The target is a Roadblock/LAMTOR2 domain-containing protein from Parachela, and the sequence used may be just one domain of it. Its site combines the edge of a β-strand with neighboring loops and helices.

Target: MAEELKRSIQEVMKATPGVRGVVIGDRDGVPILRVHDETVPETAFRPGFLSSVGFATDQASKLGHGKARHIISIHERHQMIHFQMDPLILTVIADADANTGILLSLDKELSDVMEAVRIAVQ

Starting nanobody: QVQLVESGGGLVQAGGSLRLSCAASGFTSIPDYMYWYRQAPGKEREWVAAINDDSSDTEYADSVKGRFTISRDNAKNTVYLQMNSLKPEDTAVYYCYVLEWIMYWGQGTQVTVSA

In silico complex, binder last:
């Protein structure tokens, strides 16, 4: 089962140009799993950073536009999309110049993986 | 089989010190990063400290910076947390955590700091 999840994530990453990493965490920002290449710095997995995503999502949901569905941050080398898939957070790490619109479909492409992880941790 | 086993917890007065250990076994190679987390009653788990494989990169939560020191002995596959100047707020179960591609947790060790 665990190796099957890893392989499924790797296949989606391989099929999606510019994706460098996938992290699945809980709502407290604690990582459950990660699949990435060597270009993703270890700091991307530090608990202090990932817990900030949960806080940011909560604040964004208070702006009067309903619950935030995802957060996108674009930086010099990478962009990140954090999908809210309660009780999990799916984080996609990609090249800064990757097509953001294509990346936004990855919650659907990984929905079976996310369901399997949700069941395993509950 | 992968195991993380914490030890060294106990009851200590405020201002005192404790040293926690986490023995790792069953990994195919030494873990790159090892972490300490803690969880107080009724609160979420919080990160405390991190150390990489050669100890060149250490990091601490602001609440423990200057009081706690993380170290590791790769010959023993063991990580340590030296806790000095302990406060009642440090009372928690302390957990060892490793993230390879998937997470591993220890069973936890109780630290209780009395006023």
């Amino acid at each position: 089962m665990a190796e099957e999840l890893k392989r499924s994530i790797q296949e989606v990453m391989k099929a999606t140009p510019g994706v460098r990493g996938v992290v699945i965490g809980d709502r407290d920002g604690v990582p459950i799993l990660r699949v990435h290449d060597e270009t993703v710095p270890e700091t991307a997995f530090r608990p202090g950073f990932l817990s900030s995503v949960g806080f940011a999502t909560d604040q964004a949901s208070k702006l009067g536009h309903g619950k935030a569905r995802h957060i996108i941050s674009i930086h010099e080398r990478h962009q990140m999309i954090h999908f809210q898939m309660d009780p999990l957070i799916l984080t996609v790490i990609a090249d800064a110049d990757a097509n953001t619109g294509i990346l936004l479909s990855l919650d659907k492409e990984l929905s079976d993986v996310m369901e399997a992880v949700r069941i395993a941790v509950q | 089989q992968v195991q993380l086993v914490e030890s060294g917890g106990g009851l200590v007065q405020a201002g005192g010190s404790l040293r926690l250990s986490c023995a790792a076994s069953g990994f195919t190679s030494i873990p790159d990063y090892m972490y300490w987390y803690r969880q107080a009653p009724g609160k979420e788990r919080e990160w405390v400290a991190a150390i990489n494989d050669d100890s060149s990169d250490t990091e601490y939560a602001d609440s423990v910076k200057g009081r706690f020191t993380i170290s590791r002995d790769n010959a023993k596959n063991t990580v340590y947390l030296q806790m000095n100047s302990l406060k009642p707020e440090d009372t928690a179960v302390y957990y060892c955590y490793v993230l390879e591609w998937i997470m591993y947790w220890g069973q936890g060790t109780q630290v209780t700091v009395s006023a």

Numbering runs sequentially along each chain rather than following an antibody scheme, and residues belong to the nanobody unless marked as the target's. All structures and binding outcomes here come from structure prediction, not from experiment.

In the starting model, CDR3 pairs with the target's strand at I32 to R34. Framework aromatics rest on target V30 and P47, CDR1 residue Y33 touches target E42, and the CDR2 acids D57 and E59 meet target R46. Each candidate is compared with the parent sequence, the best design up to that point.

## Candidate 1: positions 35 and 103

Y35→V + M103→S is favored by the calculation and becomes the parent sequence. In CDR1, valine still touches target P47, and A50 now reaches that proline too, perhaps because the bulky ring is gone. In CDR3, serine keeps the backbone pairing with target I32 and adds a hydrogen bond to its backbone. D32 also gains a salt bridge to target R34. Either edit could be responsible for the improvement.

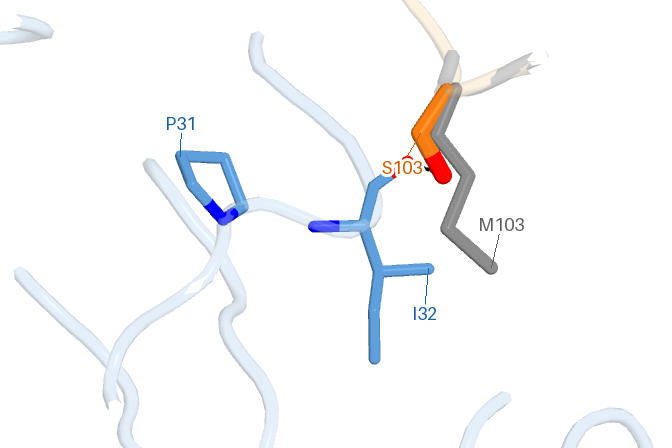
M103→S beside target P31 and I32, with the old side chain in gray, the new one in orange and target residues in blue. Dashes in these pictures mark polar contacts in a single prediction; the description keeps to bonds found in a majority of the models.

## Candidate 2: positions 33 and 101

Y33→K + W101→Q is expected to hurt badly, and the complex can no longer be modelled with confidence. Y33 lay against target E42 and R46, while W101 covered target A2, K6 and L33. Flexible polar side chains are probably poor substitutes for these broad rings.

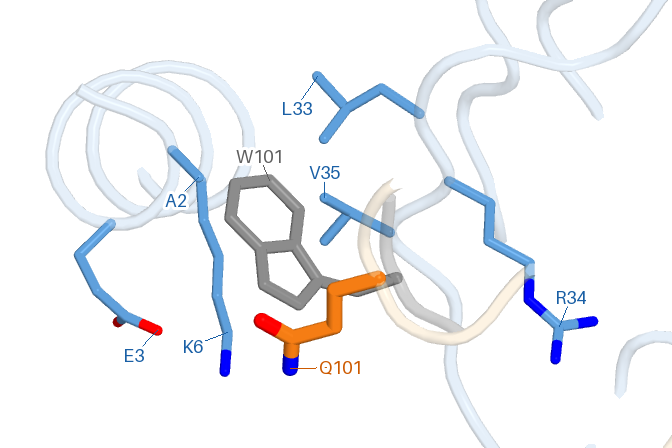
W101→Q with target A2, E3, K6, L33, R34 and V35.

## Candidate 3: positions 32 and 52

The calculation disfavors D32→R + N52→K. Arginine gives up the salt bridge to target R34 and only grazes target E42, while lysine loses the hydrogen bond that N52, in CDR2, made to that glutamate. Positive charge near an acid can look attractive, but neither new residue forms a salt bridge.

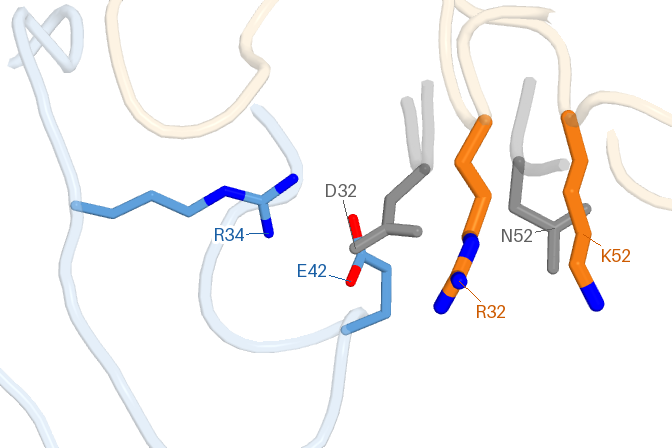
D32→R and N52→K near target R34 and E42.

## Candidate 4: positions 28 and 102

T28→D + I102→G is strongly disfavored, with no reliable binding mode predicted. T28 had no stable contact and I102 only brushed target I32 and L33, so lost contacts explain little. Glycine may make the pairing stretch of CDR3 too flexible.

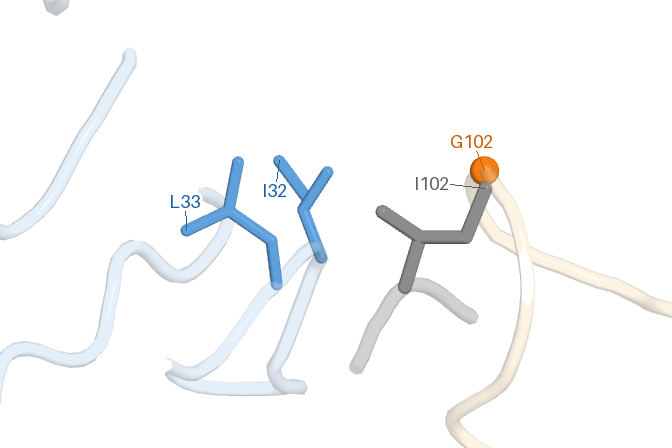
I102→G near target I32 and L33, with the variant superimposed on the parent's pose.

## Candidate 5: positions 33, 57, 59 and 97

Y33→N + D57→E + E59→G + Y97→W is expected to hurt. Asparagine trades packing for a hydrogen bond to target E42, and E57 preserves the salt bridge to target R46. Glycine, however, abandons E59's hold on target R46 and the G48 backbone. Tryptophan covers target V30 and P31 but lacks tyrosine's hydrogen bond to the P31 backbone. With the D32 salt bridge also gone, the polar losses probably outweigh the gains.

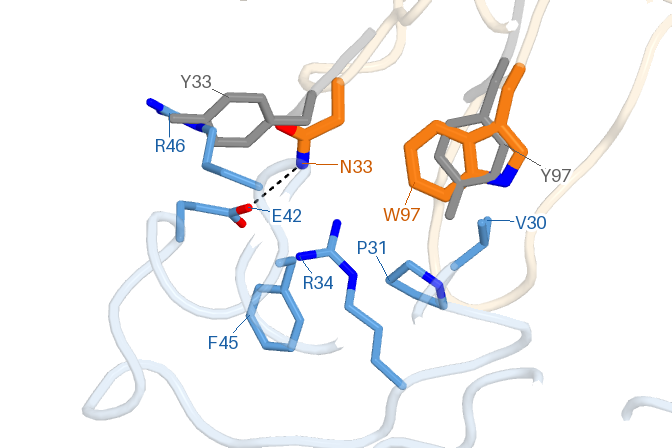
Y97→W and Y33→N with target V30, P31, R34, E42, F45 and R46.

## Candidate 6: positions 52, 97, 99 and 100

For N52→S + Y97→N + L99→P + E100→I, the calculation is sharply unfavorable and yields no dependable pose. L99 and E100 both bonded to target R34 through their backbones. Proline has no amide hydrogen and restricts backbone shape, so it may disturb this arrangement, though losing the Y97 ring on target V30 could matter as well.

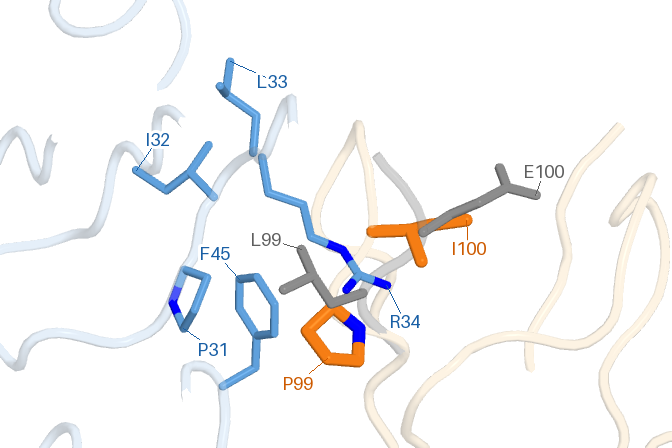
L99→P and E100→I near target P31, I32, L33, R34 and F45, with the variant overlaid on the parent's pose.

## Candidate 7: positions 33 and 100

Y33→M + E100→D is expected to help, and both edits enter the parent sequence. Where tyrosine lay against the charged target residues E42 and R46, methionine reaches target F45, a plausible partner for a flexible nonpolar chain. Aspartate retains the backbone hydrogen bond to target R34, and S103 gains one to the backbone of target P31.

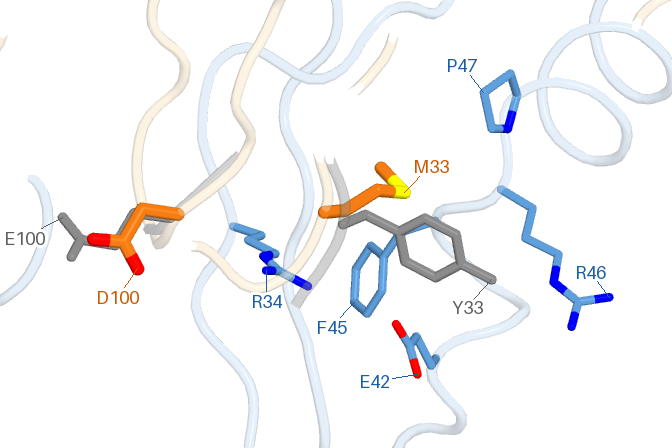
Y33→M and E100→D with target R34, E42, F45, R46 and P47.

## Candidate 8: positions 33, 35, 55 and 100

M33→Y + V35→Y + S55→G + D100→E is heavily disfavored by the calculation. Residue 33 leaves target F45 for E42, while contacts at 55 and 100 are unchanged. Y35 still touches target P47, but A50 loses that proline, W47 loses target G48, and D32 loses its salt bridge. The restored rings may hold this face of the nanobody away from the target.

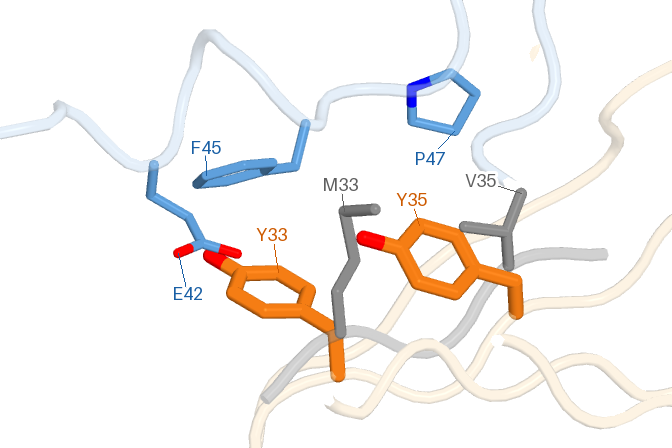
M33→Y and V35→Y with target E42, F45 and P47.

## Candidate 9: positions 35 and 102

V35→Y + I102→F is expected to hurt substantially. Each edit adds a contact: tyrosine bonds to the backbone of target F45, and phenylalanine rests on target L33. Yet M33, W47 and A50 lose their packing on target F45, G48 and P47, respectively. A large residue can apparently gain contacts at its neighbors' expense.

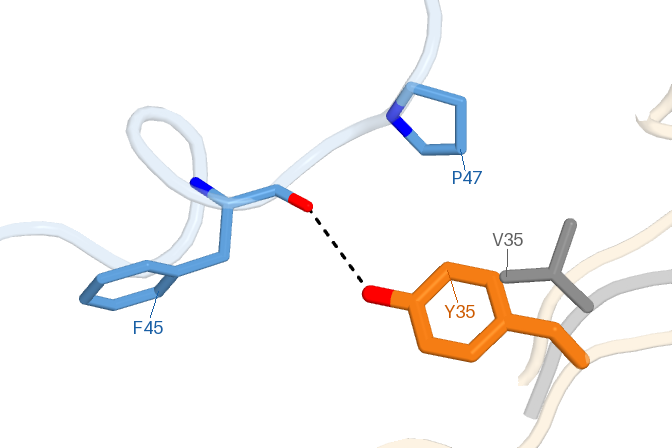
V35→Y beside target F45 and P47.

## Candidate 10: positions 99, 100, 102 and 103

The calculation strongly disfavors L99→H + D100→E + I102→L + S103→P and cannot place the nanobody confidently. Histidine puts a polar ring where leucine nestled among target P31, R34 and F45. Proline removes the hydroxyl and amide hydrogen available to S103 for bonding along target P31 and I32. Either could undermine the strand pairing.

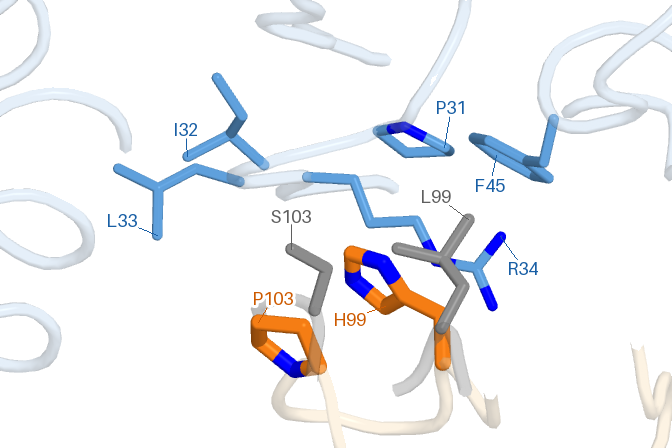
L99→H and S103→P with target P31, I32, L33, R34 and F45.

## Candidate 11: positions 32 and 57

D32→E + D57→S is neutral in the calculation, so the parent sequence stays. The longer acid still forms a salt bridge with target R34, and serine replaces the salt bridge to target R46 with a hydrogen bond. Both positions seem to tolerate change when a polar link survives.

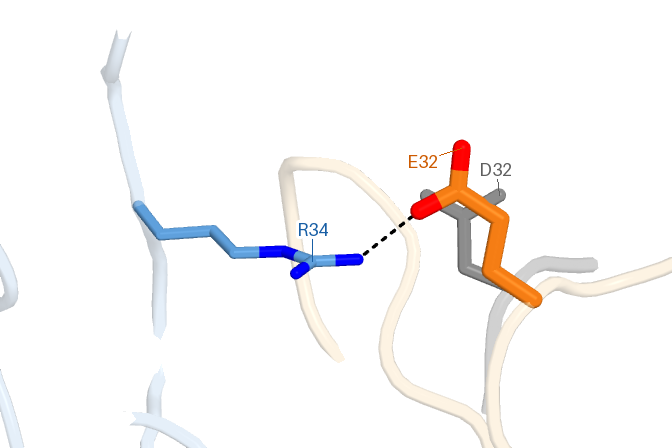
D32→E beside target R34.

## Candidate 12: positions 28, 33, 35 and 52

T28→D + M33→Y + V35→Y + N52→S is expected to hurt considerably. Neither D28 nor S52 holds a contact, and Y33 exchanges target F45 for E42 and R46. The D32 salt bridge disappears. As in candidates 8 and 9, Y35 keeps target P47 while W47 loses target G48 and A50 loses target P47, which again suggests crowding.

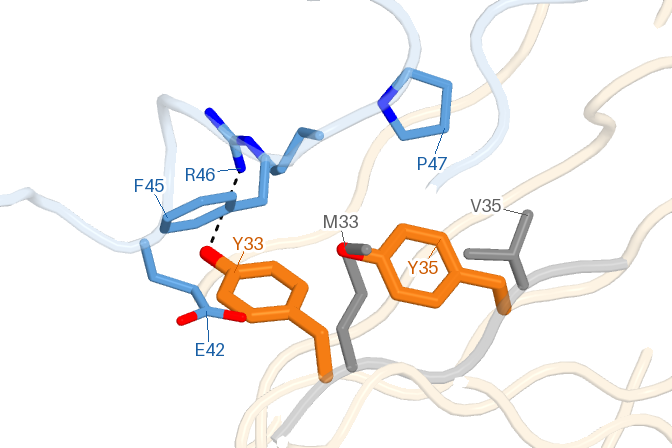
M33→Y and V35→Y with target E42, F45, R46 and P47.

## Candidate 13: positions 97 and 100

Y97→F + D100→W is disfavored by a wide margin. Without the hydroxyl, residue 97 touches target P31 but no longer bonds to its backbone, and it slips off target V30. S103 loses its bond to target P31 too. Tryptophan keeps only the backbone link to target R34, so its bulk brings no evident benefit.

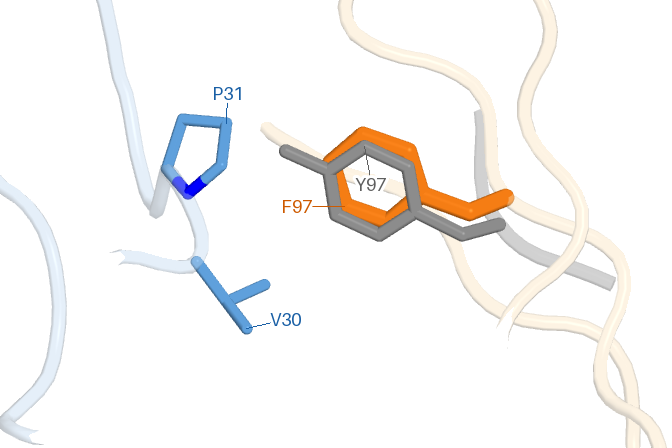
Y97→F beside target V30 and P31.

## Candidate 14: positions 33 and 52

The calculation disfavors M33→Y + N52→S. Tyrosine swaps packing on target F45 for a hydrogen bond to target R46, serine loses a faint contact with target E42, and E59 and S103 lose bonds to the target backbone. The setback is milder than in candidate 12, consistent with Y35 adding a penalty there.

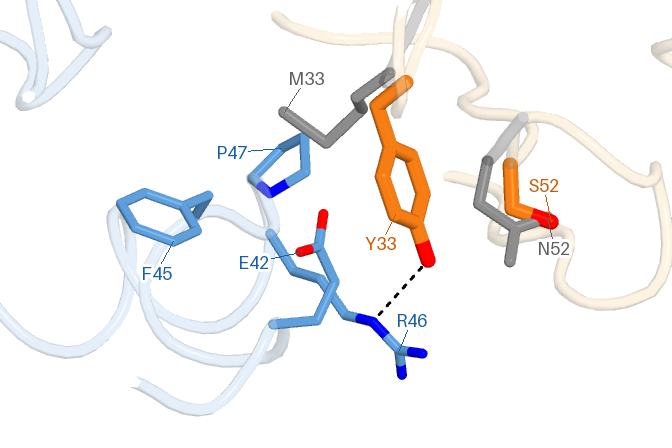
M33→Y and N52→S with target E42, F45, R46 and P47.

## Candidate 15: positions 97 and 100

Y97→F + D100→F is expected to hurt severely. F97 covers both target V30 and P31 this time, but the hydrogen bond to P31 is again missing, and E59 loses target G48. F100 keeps the backbone link to target R34. The cost could come from the missing hydroxyl, from replacing an acid near that arginine with a ring, or from both.

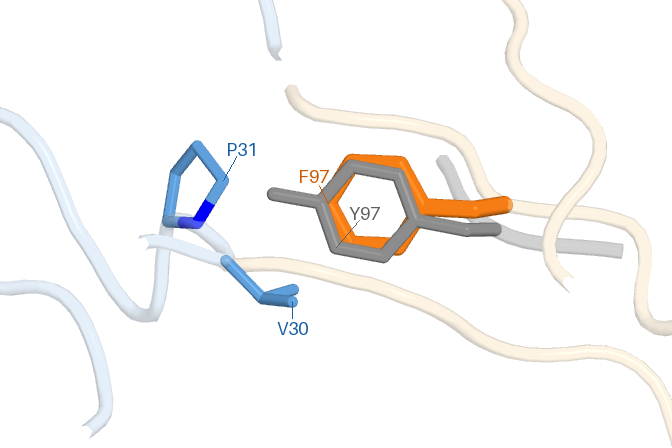
Y97→F with target V30 and P31.

## Candidate 16: positions 33 and 102

M33→Y + I102→F is disfavored by the calculation. Tyrosine settles on target R46 and P47 instead of F45, and E59 loses its bond to target G48. Phenylalanine gains packing on target L33, which apparently does not compensate.

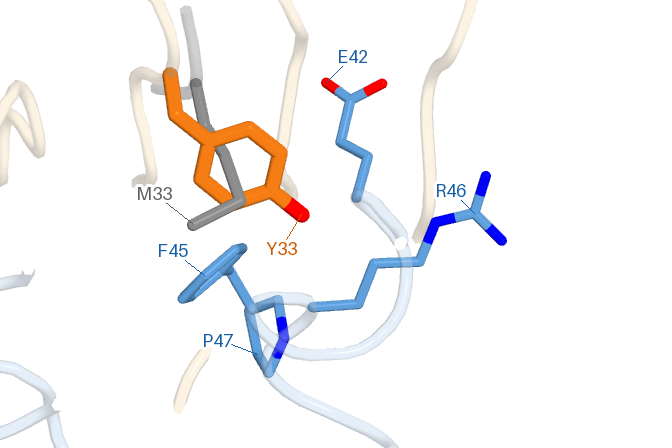
M33→Y with target E42, F45, R46 and P47.

## Candidate 17: positions 33 and 99

M33→Y + L99→F is expected to hurt greatly and leaves the pose uncertain. Both original residues touched target F45, and two rigid rings may not fit there. Since M33→Y permits a pose in other candidates, F99 or the combination is the likelier cause.

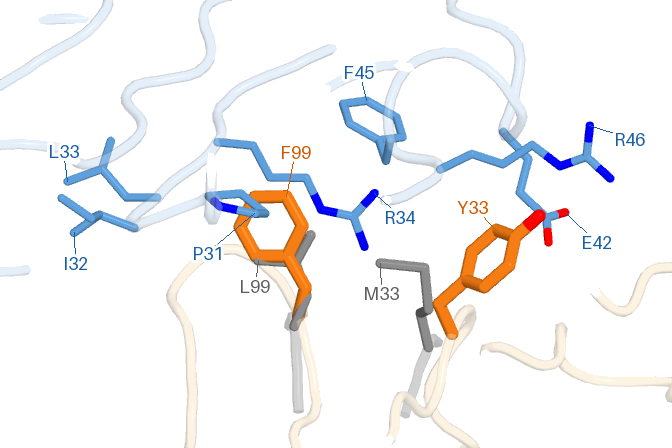
L99→F and M33→Y with target P31, I32, L33, R34, E42, F45 and R46.

## Candidate 18: positions 28, 29, 53 and 102

The calculation favors T28→D + S29→D + D53→K + I102→L, which becomes the new parent sequence. Leucine, branching farther from the backbone, packs on target L33 where isoleucine only grazed it. W101 extends to target V35, and N52 hydrogen-bonds to target E42. Residues 28, 29 and 53 have no stable contact before or after, so any contribution from them is unexplained, and leucine cannot be credited alone.

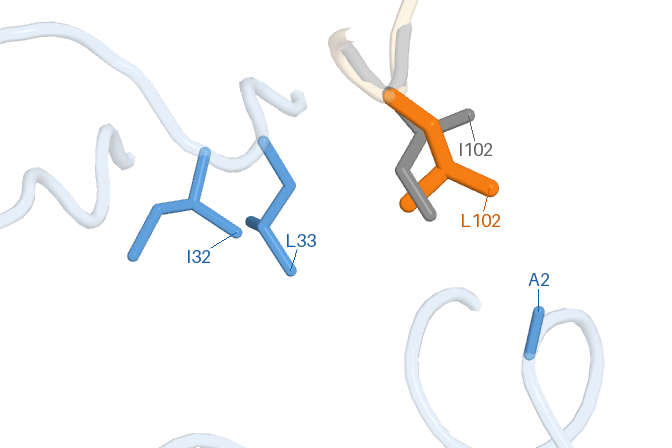
I102→L with target A2, I32 and L33.

## Candidate 19: positions 50, 52, 100 and 103

A50→L + N52→G + D100→Y + S103→K is strongly disfavored, and no trustworthy pose emerges. Leucine may crowd target P47, and glycine cannot make asparagine's bond to target E42. Tyrosine removes the acid near target R34, while lysine replaces a compact serine bonded along target P31 and I32. Their separate effects are unknown.

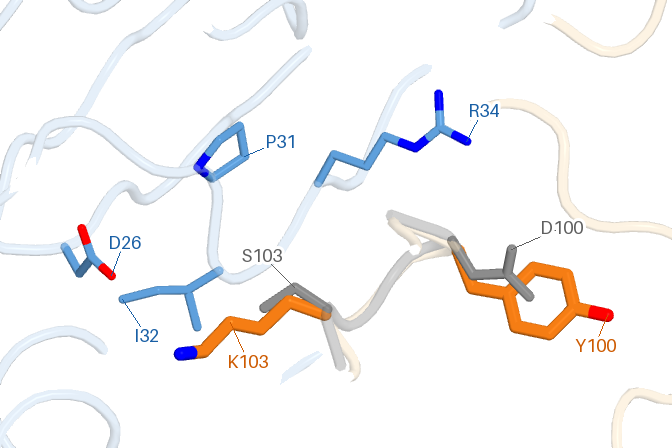
S103→K and D100→Y with target D26, P31, I32 and R34.

## What the target wants

The best design is candidate 18, which also carries the edits of candidates 1 and 7. It has a confidently modelled interface and is strongly favored over the start by the calculation.

Final nanobody: QVQLVESGGGLVQAGGSLRLSCAASGFDDIPDMMVWYRQAPGKEREWVAAINKDSSDTEYADSVKGRFTISRDNAKNTVYLQMNSLKPEDTAVYYCYVLDWLSYWGQGTQVTVSA

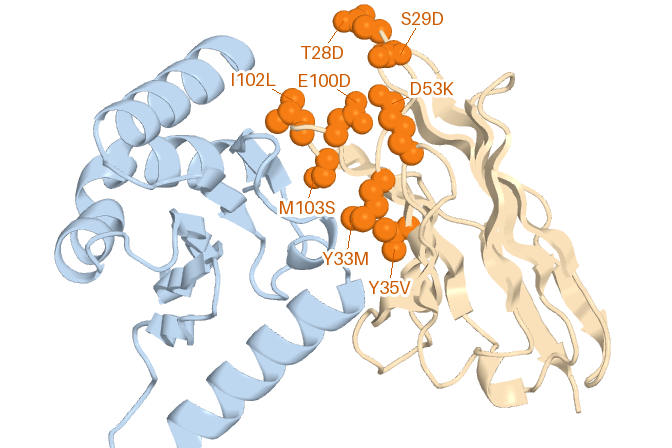
The final complex, with the target in pale blue, the nanobody in pale orange and side chains that differ from the start as orange spheres.

The predictions favor a CDR3 that pairs with the target's backbone from P31 to R34. Its preferred side chains are Y97 with its hydroxyl, an aliphatic L99, an acid at 100, a broad W101 over target A2, K6, L33 and V35, a leucine at 102 against target L33, and a small, polar S103. Framework residues Y37 and W105 cover target V30.

Around target F45 to G48, the predictions favor a flexible, nonpolar M33 and small residues at 35 and 50 alongside W47. Polar partners complete the interface: an acid at 32 for target R34, N52 for target E42, and E59 with an acid or serine at 57 for target R46.

Because the edits always come in groups, these preferences are inferences. The predictions argue against tyrosine at 33 or 35, arginine at 32, replacing Y97 or W101, aromatics at 99 or 100, and proline or glycine in the pairing stretch of CDR3.